Biochemist: The target is a tail assembly chaperone from a tailed phage of the Caudoviricetes, and the nanobody binder faces a mostly helical site on it.

Target: MQEQKVVTIKGKDYTVQFPNVGQYYQIEVNKQRLSGGYYNTLLQNPTVSASNALDAIDIEATLSVICPQLLRDLKVGSLSELGLQDFQELRKIYLEQIFPFLKEGYDLLKS

Starting nanobody: QVQLQESGGGLVQAGGSLRLSCAASGNLLLNWRIGWYRQAPGKEREFVAAIYDEFKTRYADSVKGRFTISRDNAKNTVYLQMNSLKPEDTAVYYCASFYRWYWGQGTQVTVSS

Computed backbone of the complex, before any changes:
């Protein structure tokens, strides 16, 4: 099982940690907090704005737990303040590298 | 609840084609952001392709020009058309919703030389 993954954003390497059980639950709590309790509503309303909001919420909820230094280095109060180019780069790395890494670990937590 | 079911895998000779399907139940938005990932034995799971909005797609460099992701909203299904298959495309292919970590069980694609 892989316990860590290194990703590179804007030329800097970050180590993303495999979450333990408590961290998994904290990520889900963070999704509800960041969405103001509207996570499921956003999920059920297929607009471009809702989809972009869900991406920002998922990425921030996850990284705040497993790679908080990355969020601190972005120097914004939330991902909603990020410039579009930086957000697109972060989303690309999340979808291509972080998401599949979390799936592998998530499968082990369910088994 | 969202359920994802892959189909269309199999054995094919190099240069051949397969079309994978990812059928989803539940909320239409979950099908809006569907990605395909693959995992070969002993390797990390890797990104293959994703479809975001109605027309926005993204591909891994290794499959650009050979694979095409598309969707049929009426059937709540996302497709991965795989052409010009190579032995290195051999893997279990998974579709995934980017929200709430829903993944299918995977479908085996084996490309023989």
């Amino acid at each position: 099982m892989q316990e860590q993954k290194v990703v590179t954003i804007k030329g800097k390497d970050y180590t993303v940690q495999f979450p333990n059980v408590g961290q998994y639950y904290q990520i889900e709590v963070n999704k509800q907090r960041l969405s103001g309790g509207y996570y499921n509503t956003l999920l059920q309303n297929p607009t471009v704005s809702a989809s972009n909001a869900l991406d920002a919420i998922d990425i921030e909820a996850t990284l705040s737990v497993i790679c908080p230094q990355l969020l601190r280095d972005l120097k914004v109060g939330s991902l909603s303040e990020l410039g579009l180019q930086d957000f697109q780069e972060l989303r690309k790395i999340y979808l291509e590298q972080i998401f599949p890494f979390l799936k592998e670990g998530y499968d082990l937590l369910k088994s | 609840q969202v359920q994802l079911q892959e189909s269309g895998g199999g054995l094919v000779q190099a240069g051949g084609s397969l079309r994978l399907s990812c059928a989803a139940s539940g909320n239409l938005l979950l099908n809006w952001r569907i990605g395909w990932y693959r995992q070969a034995p002993g390797k990390e799971r890797e990104f293959v392709a994703a479809i975001y909005d109605e027309f926005k797609t993204r591909y891994a460099d290794s499959v650009k020009g050979r694979f095409t992701i598309s969707r049929d909203n009426a059937k709540n299904t996302v497709y991965l058309q795989m052409n010009s298959l190579k032995p290195e495309d051999t893997a279990v292919y998974y579709c995934a919703s980017f929200y709430r970590w829903y993944w299918g069980q995977g479908t085996q694609v084996t490309v023989s030389s």

Structural biologist: Every structure and every gain, loss or tie here is computed, not measured. Numbering runs sequentially along each chain, without an antibody scheme.

Biochemist: Does changing the binder's leucine 29 to tyrosine, tryptophan 32 to tyrosine, lysine 56 to isoleucine and tryptophan 101 to phenylalanine reduce binding?

Structural biologist: Yes, predicted binding falls. Originally Trp32 rests on target Pro46, and Trp101 on Tyr24, Phe99 and Tyr106. The variant has no reliable pose to show what replaces that.

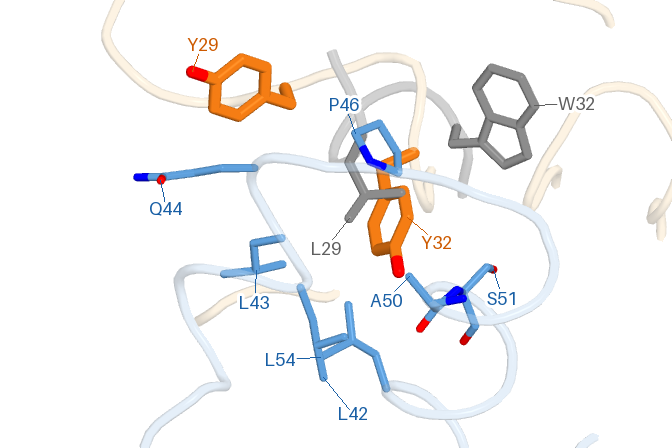
Tryptophan 32 to tyrosine and leucine 29 to tyrosine near target Leu43 and Pro46, with old side chains gray, new ones orange and target residues blue. The close-ups each come from a single predicted structure, whose polar contacts are dashed; the text counts only contacts that most of the models share.

Biochemist: How does asparagine 27 to tyrosine compare with the running best?

Structural biologist: It is predicted to bind more weakly. Asn27, in CDR1, has no steady target contact and the variant's placement is uncertain, so contacts offer no explanation.

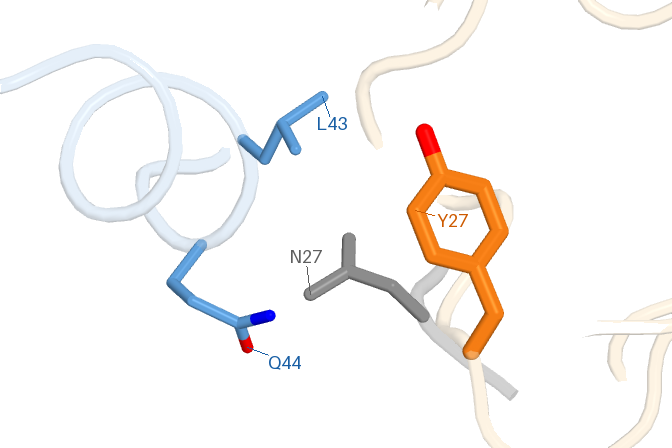
Asparagine 27 to tyrosine, with target Leu43 and Gln44.

Biochemist: Would leucine 29 to tyrosine, tyrosine 52 to leucine, arginine 58 to methionine and phenylalanine 98 to glycine give a firmer hold?

Structural biologist: No, a far looser one is predicted, without a trustworthy pose. Tyr52 and Phe98 both cover target Leu95, so losing their rings may contribute.

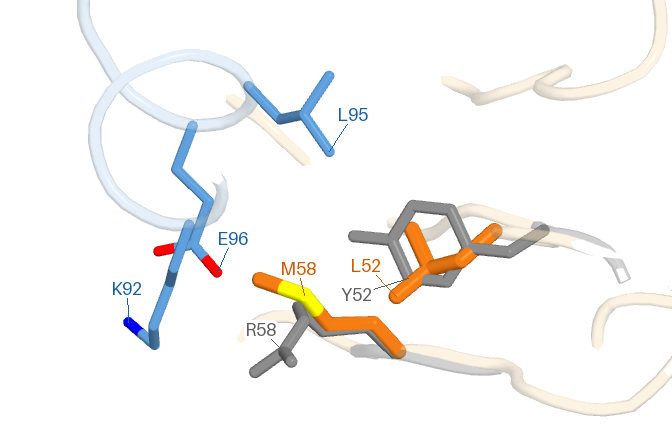
Arginine 58 to methionine and tyrosine 52 to leucine, overlaid on the earlier pose by target Lys92 and Leu95.

Biochemist: Do leucine 29 to aspartate, serine 97 to alanine, phenylalanine 98 to glycine and tyrosine 99 to leucine reduce binding?

Structural biologist: Yes, in the model, and the pose is unresolved. Glycine cannot replace Phe98's packing, nor leucine Tyr99's hydrogen bond to target Asp55, though neither loss is isolated.

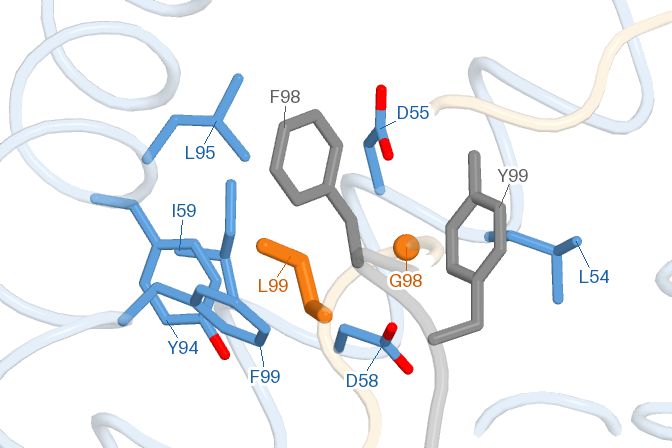
Tyrosine 99 to leucine and phenylalanine 98 to glycine, overlaid on the earlier pose by target Asp55, Leu95 and Phe99.

Biochemist: Describe the variant with leucine 29 to proline and alanine 96 to leucine.

Structural biologist: Its predicted binding is much weaker, with no dependable placement. Ala96 already touches target Phe99, so leucine may crowd it, or proline may distort CDR1.

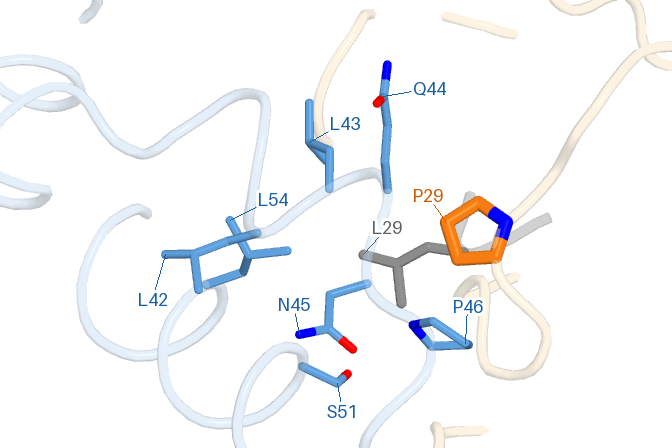
Leucine 29 to proline, with target Leu43 and Pro46.

Biochemist: Would lysine 56 to aspartate with arginine 58 to tyrosine hold more firmly?

Structural biologist: Yes, the prediction is firmer, making this the running best. The old CDR2 residues put positive charges beside target Arg91 and Lys92. Now Asp56 forms a salt bridge with Arg91, while Tyr58 hydrogen-bonds to it and packs against Leu95. Relieving repulsion probably helps.

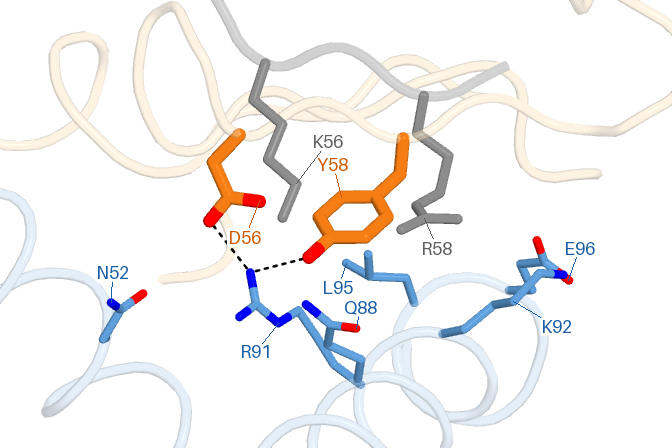
Arginine 58 to tyrosine and lysine 56 to aspartate, with target Arg91, Lys92 and Leu95.

Biochemist: Does tyrosine 99 to arginine reduce binding?

Structural biologist: No, predicted binding holds about level, and tyrosine stays. Arginine gives up packing on target Tyr39 and pairs with Asp55 and Asp58, but binder Arg33 loses its own bridge to Asp58, perhaps cancelling the gain.

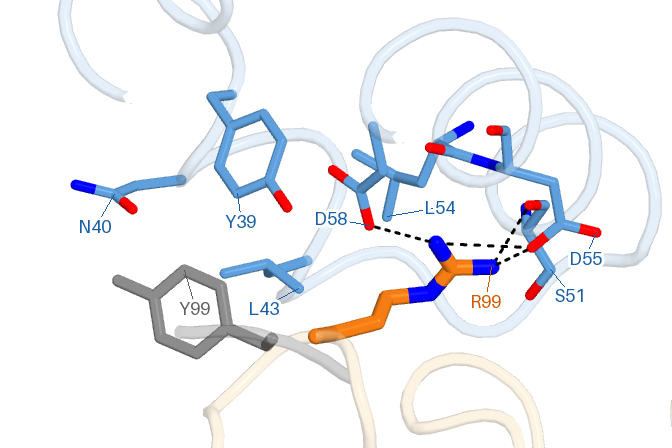
Tyrosine 99 to arginine, with target Tyr39, Asp55 and Asp58.

Biochemist: How does tryptophan 101 to phenylalanine compare on its own?

Structural biologist: It binds more tightly in the model and is kept. This CDR3 ring retains target Tyr24, Phe99, Leu102 and Tyr106 and adds Lys103, suggesting that the smaller aromatic fits better. The first variant included this change, so a group's result need not apply to each member.

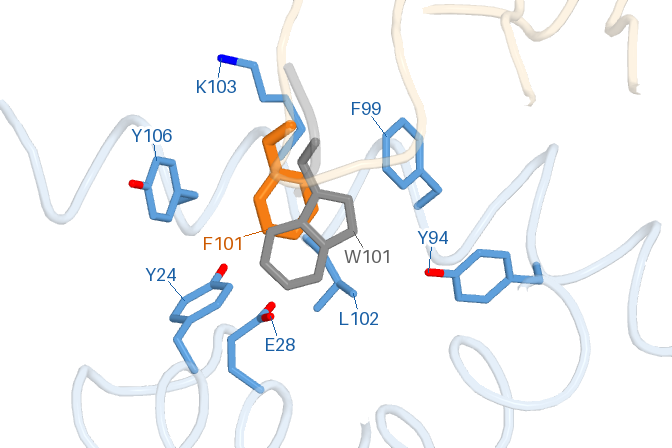
Tryptophan 101 to phenylalanine, with target Tyr24, Phe99, Leu102 and Tyr106.

Biochemist: Would leucine 29 to serine, tryptophan 32 to tyrosine and phenylalanine 98 to isoleucine hold more firmly?

Structural biologist: Yes, by prediction, and all three carry forward. Trp32 has no steady contact by this stage, whereas Tyr32 packs on target Leu43 and Pro46 and hydrogen-bonds to Leu43's backbone. Ile98 preserves packing on Leu95 and Phe99, and position 29 still has no stable partner. Tyr32 is a plausible but unproven contributor.

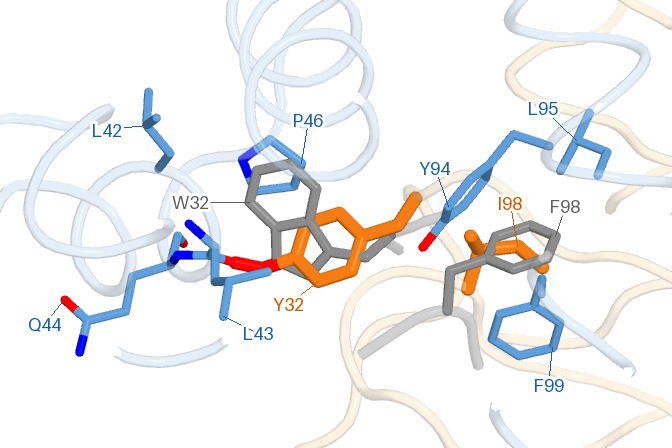
Tryptophan 32 to tyrosine and phenylalanine 98 to isoleucine, with target Leu43, Pro46, Leu95 and Phe99.

Biochemist: Does alanine 50 to glycine reduce binding?

Structural biologist: Yes, the predicted drop is large. Ala50 only grazes target Leu95, but without its methyl, binder Phe47 loses Leu95 and Asp56 loses Arg91. Flexible glycine may unsettle its neighbours.

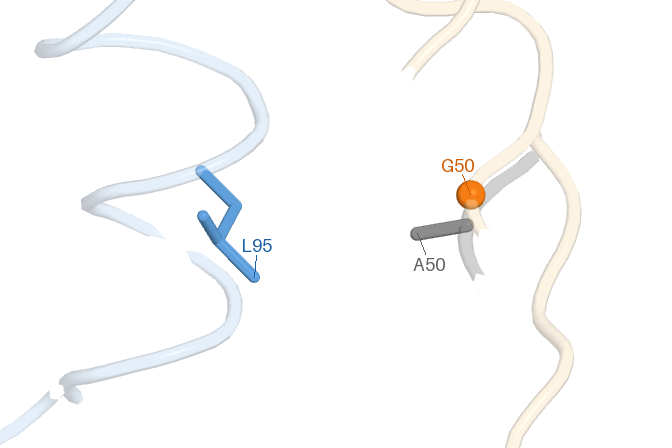
Alanine 50 to glycine, with target Leu95.

Biochemist: Describe the aspartate 56 to isoleucine variant.

Structural biologist: It is expected to bind far more weakly. The salt bridge to target Arg91 gives way to a glancing touch, and binder Tyr58 loses Lys92 and Glu96. In this pose, the negative charge appears important.

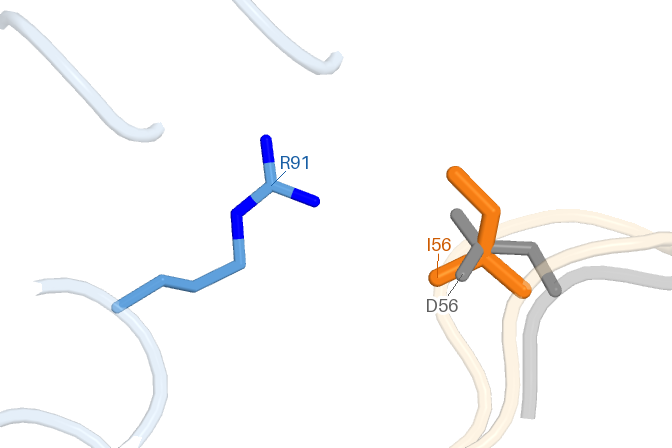
Aspartate 56 to isoleucine, with target Arg91.

Biochemist: Would tyrosine 58 to isoleucine with isoleucine 98 to phenylalanine hold more firmly?

Structural biologist: No, far less firmly in the model, and the pose shifts. Ile58 packs on target Arg91 and Lys92 but cannot make tyrosine's hydrogen bond to Glu96. Phe98 keeps the same partners, although binder Ala96 loses target Phe99. Either change could matter.

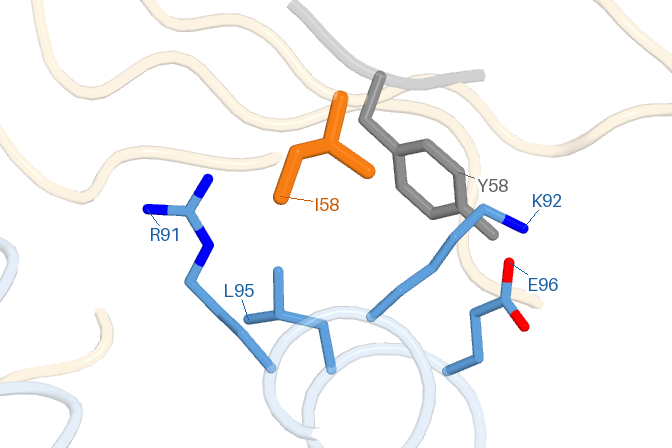
Tyrosine 58 to isoleucine, with target Arg91, Lys92 and Glu96.

Biochemist: Do leucine 30 to isoleucine, arginine 33 to leucine, tyrosine 52 to asparagine and glutamate 54 to valine reduce binding?

Structural biologist: No, predicted binding increases, giving a new running best in a shifted pose. Val54 packs on target Pro46, Thr47 and Val48, where glutamate had no steady contact. Asn52 trades tyrosine's packing for a hydrogen bond to Ser51, and Ile30 brushes Leu43. Leu33 gives up a bridge to Asp55 but removes a positive charge near Arg91. The gain belongs to the group, and comes despite binder Asp56 losing its bridge.

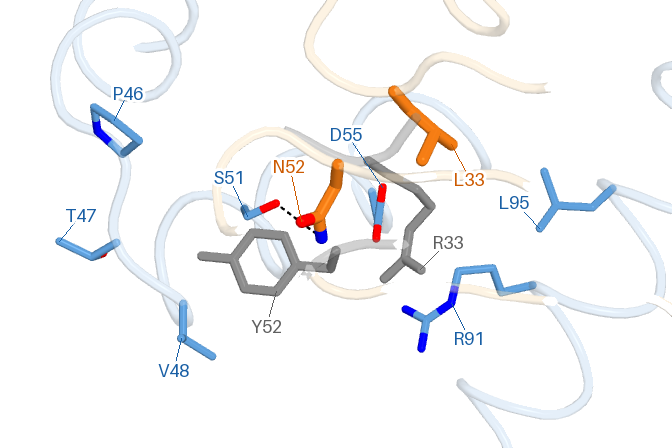
Tyrosine 52 to asparagine and arginine 33 to leucine, with target Ser51, Asp55 and Arg91.

Biochemist: How does asparagine 52 to aspartate with isoleucine 98 to tyrosine compare?

Structural biologist: Predicted binding is much weaker, and no pose is convincing. Aspartate cannot donate a hydrogen bond to target Ser51, and tyrosine may be too bulky or polar for Leu95 and Phe99, but both explanations are tentative.

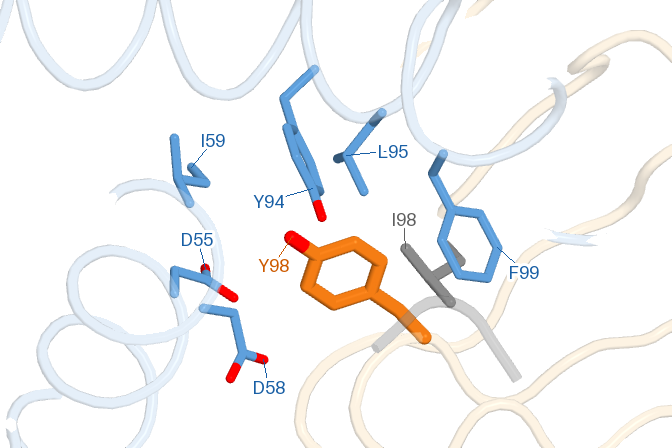
Isoleucine 98 to tyrosine, with target Leu95 and Phe99.

Biochemist: Would leucine 33 to methionine and asparagine 52 to leucine give a firmer hold?

Structural biologist: No, a much weaker one is computed. Met33 packs more fully, against target Arg91 and Leu95, but the pose moves and both Leu52 and binder Asp53 lack the earlier hydrogen bonds to Ser51. Extra packing apparently does not compensate.

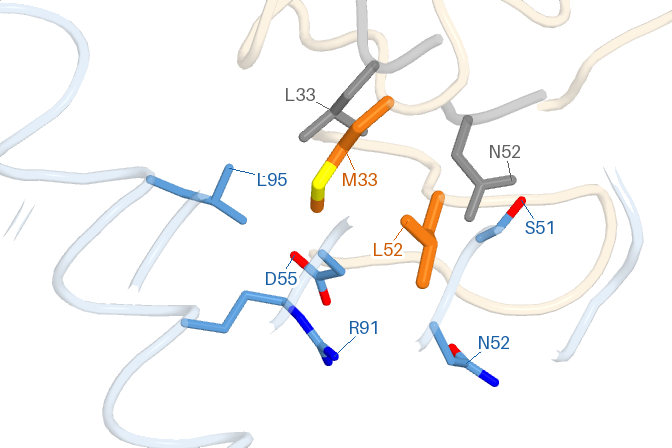
Leucine 33 to methionine and asparagine 52 to leucine, with target Ser51, Arg91 and Leu95.

Biochemist: Do asparagine 52 to leucine, aspartate 53 to leucine, valine 54 to lysine and tyrosine 102 to aspartate reduce binding?

Structural biologist: Yes, predicted binding falls sharply and the pose shifts. Both hydrogen bonds to target Ser51 vanish, and Lys54 keeps only Val48 of valine's three partners. Position 102 is marginal before and after. The CDR2 losses seem the likelier cause.

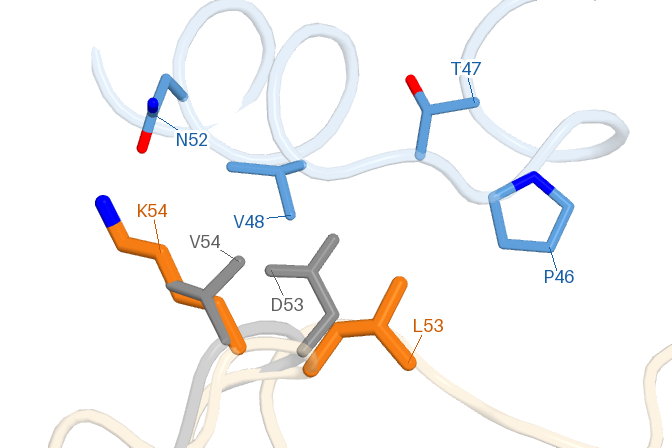
Valine 54 to lysine and aspartate 53 to leucine, with the old binder overlaid on the new pose by target Pro46, Thr47 and Val48.

Biochemist: Which design is best overall?

Structural biologist: The variant that introduces Ile30, Leu33, Asn52 and Val54. It is predicted to bind far better than the start, with a confidently modelled interface.

Final nanobody: QVQLQESGGGLVQAGGSLRLSCAASGNLSINYLIGWYRQAPGKEREFVAAINDVFDTYYADSVKGRFTISRDNAKNTVYLQMNSLKPEDTAVYYCASIYRFYWGQGTQVTVSS

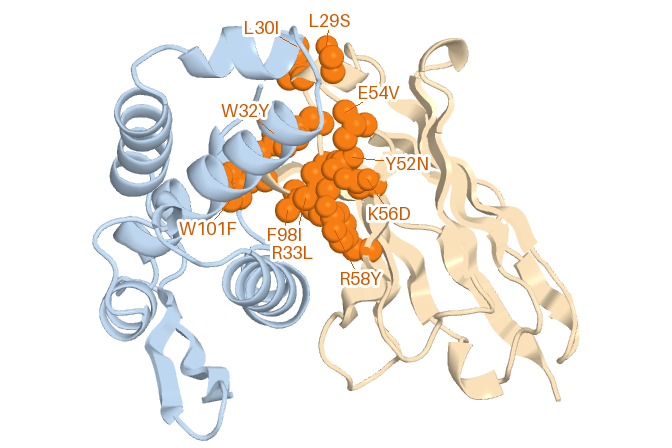
The final complex, with target pale blue, binder pale orange and side chains that differ from the start as orange spheres.

Biochemist: What does this target want from a binder?

Structural biologist: The predictions favor hydrophobic cover over target Leu95 and Phe99, supplied by Ala96, Ile98 and framework Tyr37, Phe47 and Trp103, with phenylalanine at 101 against target Tyr24, Leu102 and Tyr106. Binder Tyr32 and Tyr99 combine packing with hydrogen bonds to target Asp58 and Asp55, though arginine serves about equally at 99.

In CDR2, they favor Asn52 and Asp53 bonding to target Ser51, nonpolar Val54 against Pro46 through Val48, and Asp56 with Tyr58 rather than positive charges near Arg91. They disfavor glycine at 50 and, in the earlier pose, isoleucine at 56. Glycine at 98 and leucine at 52 also look best avoided, although those appear only alongside other changes.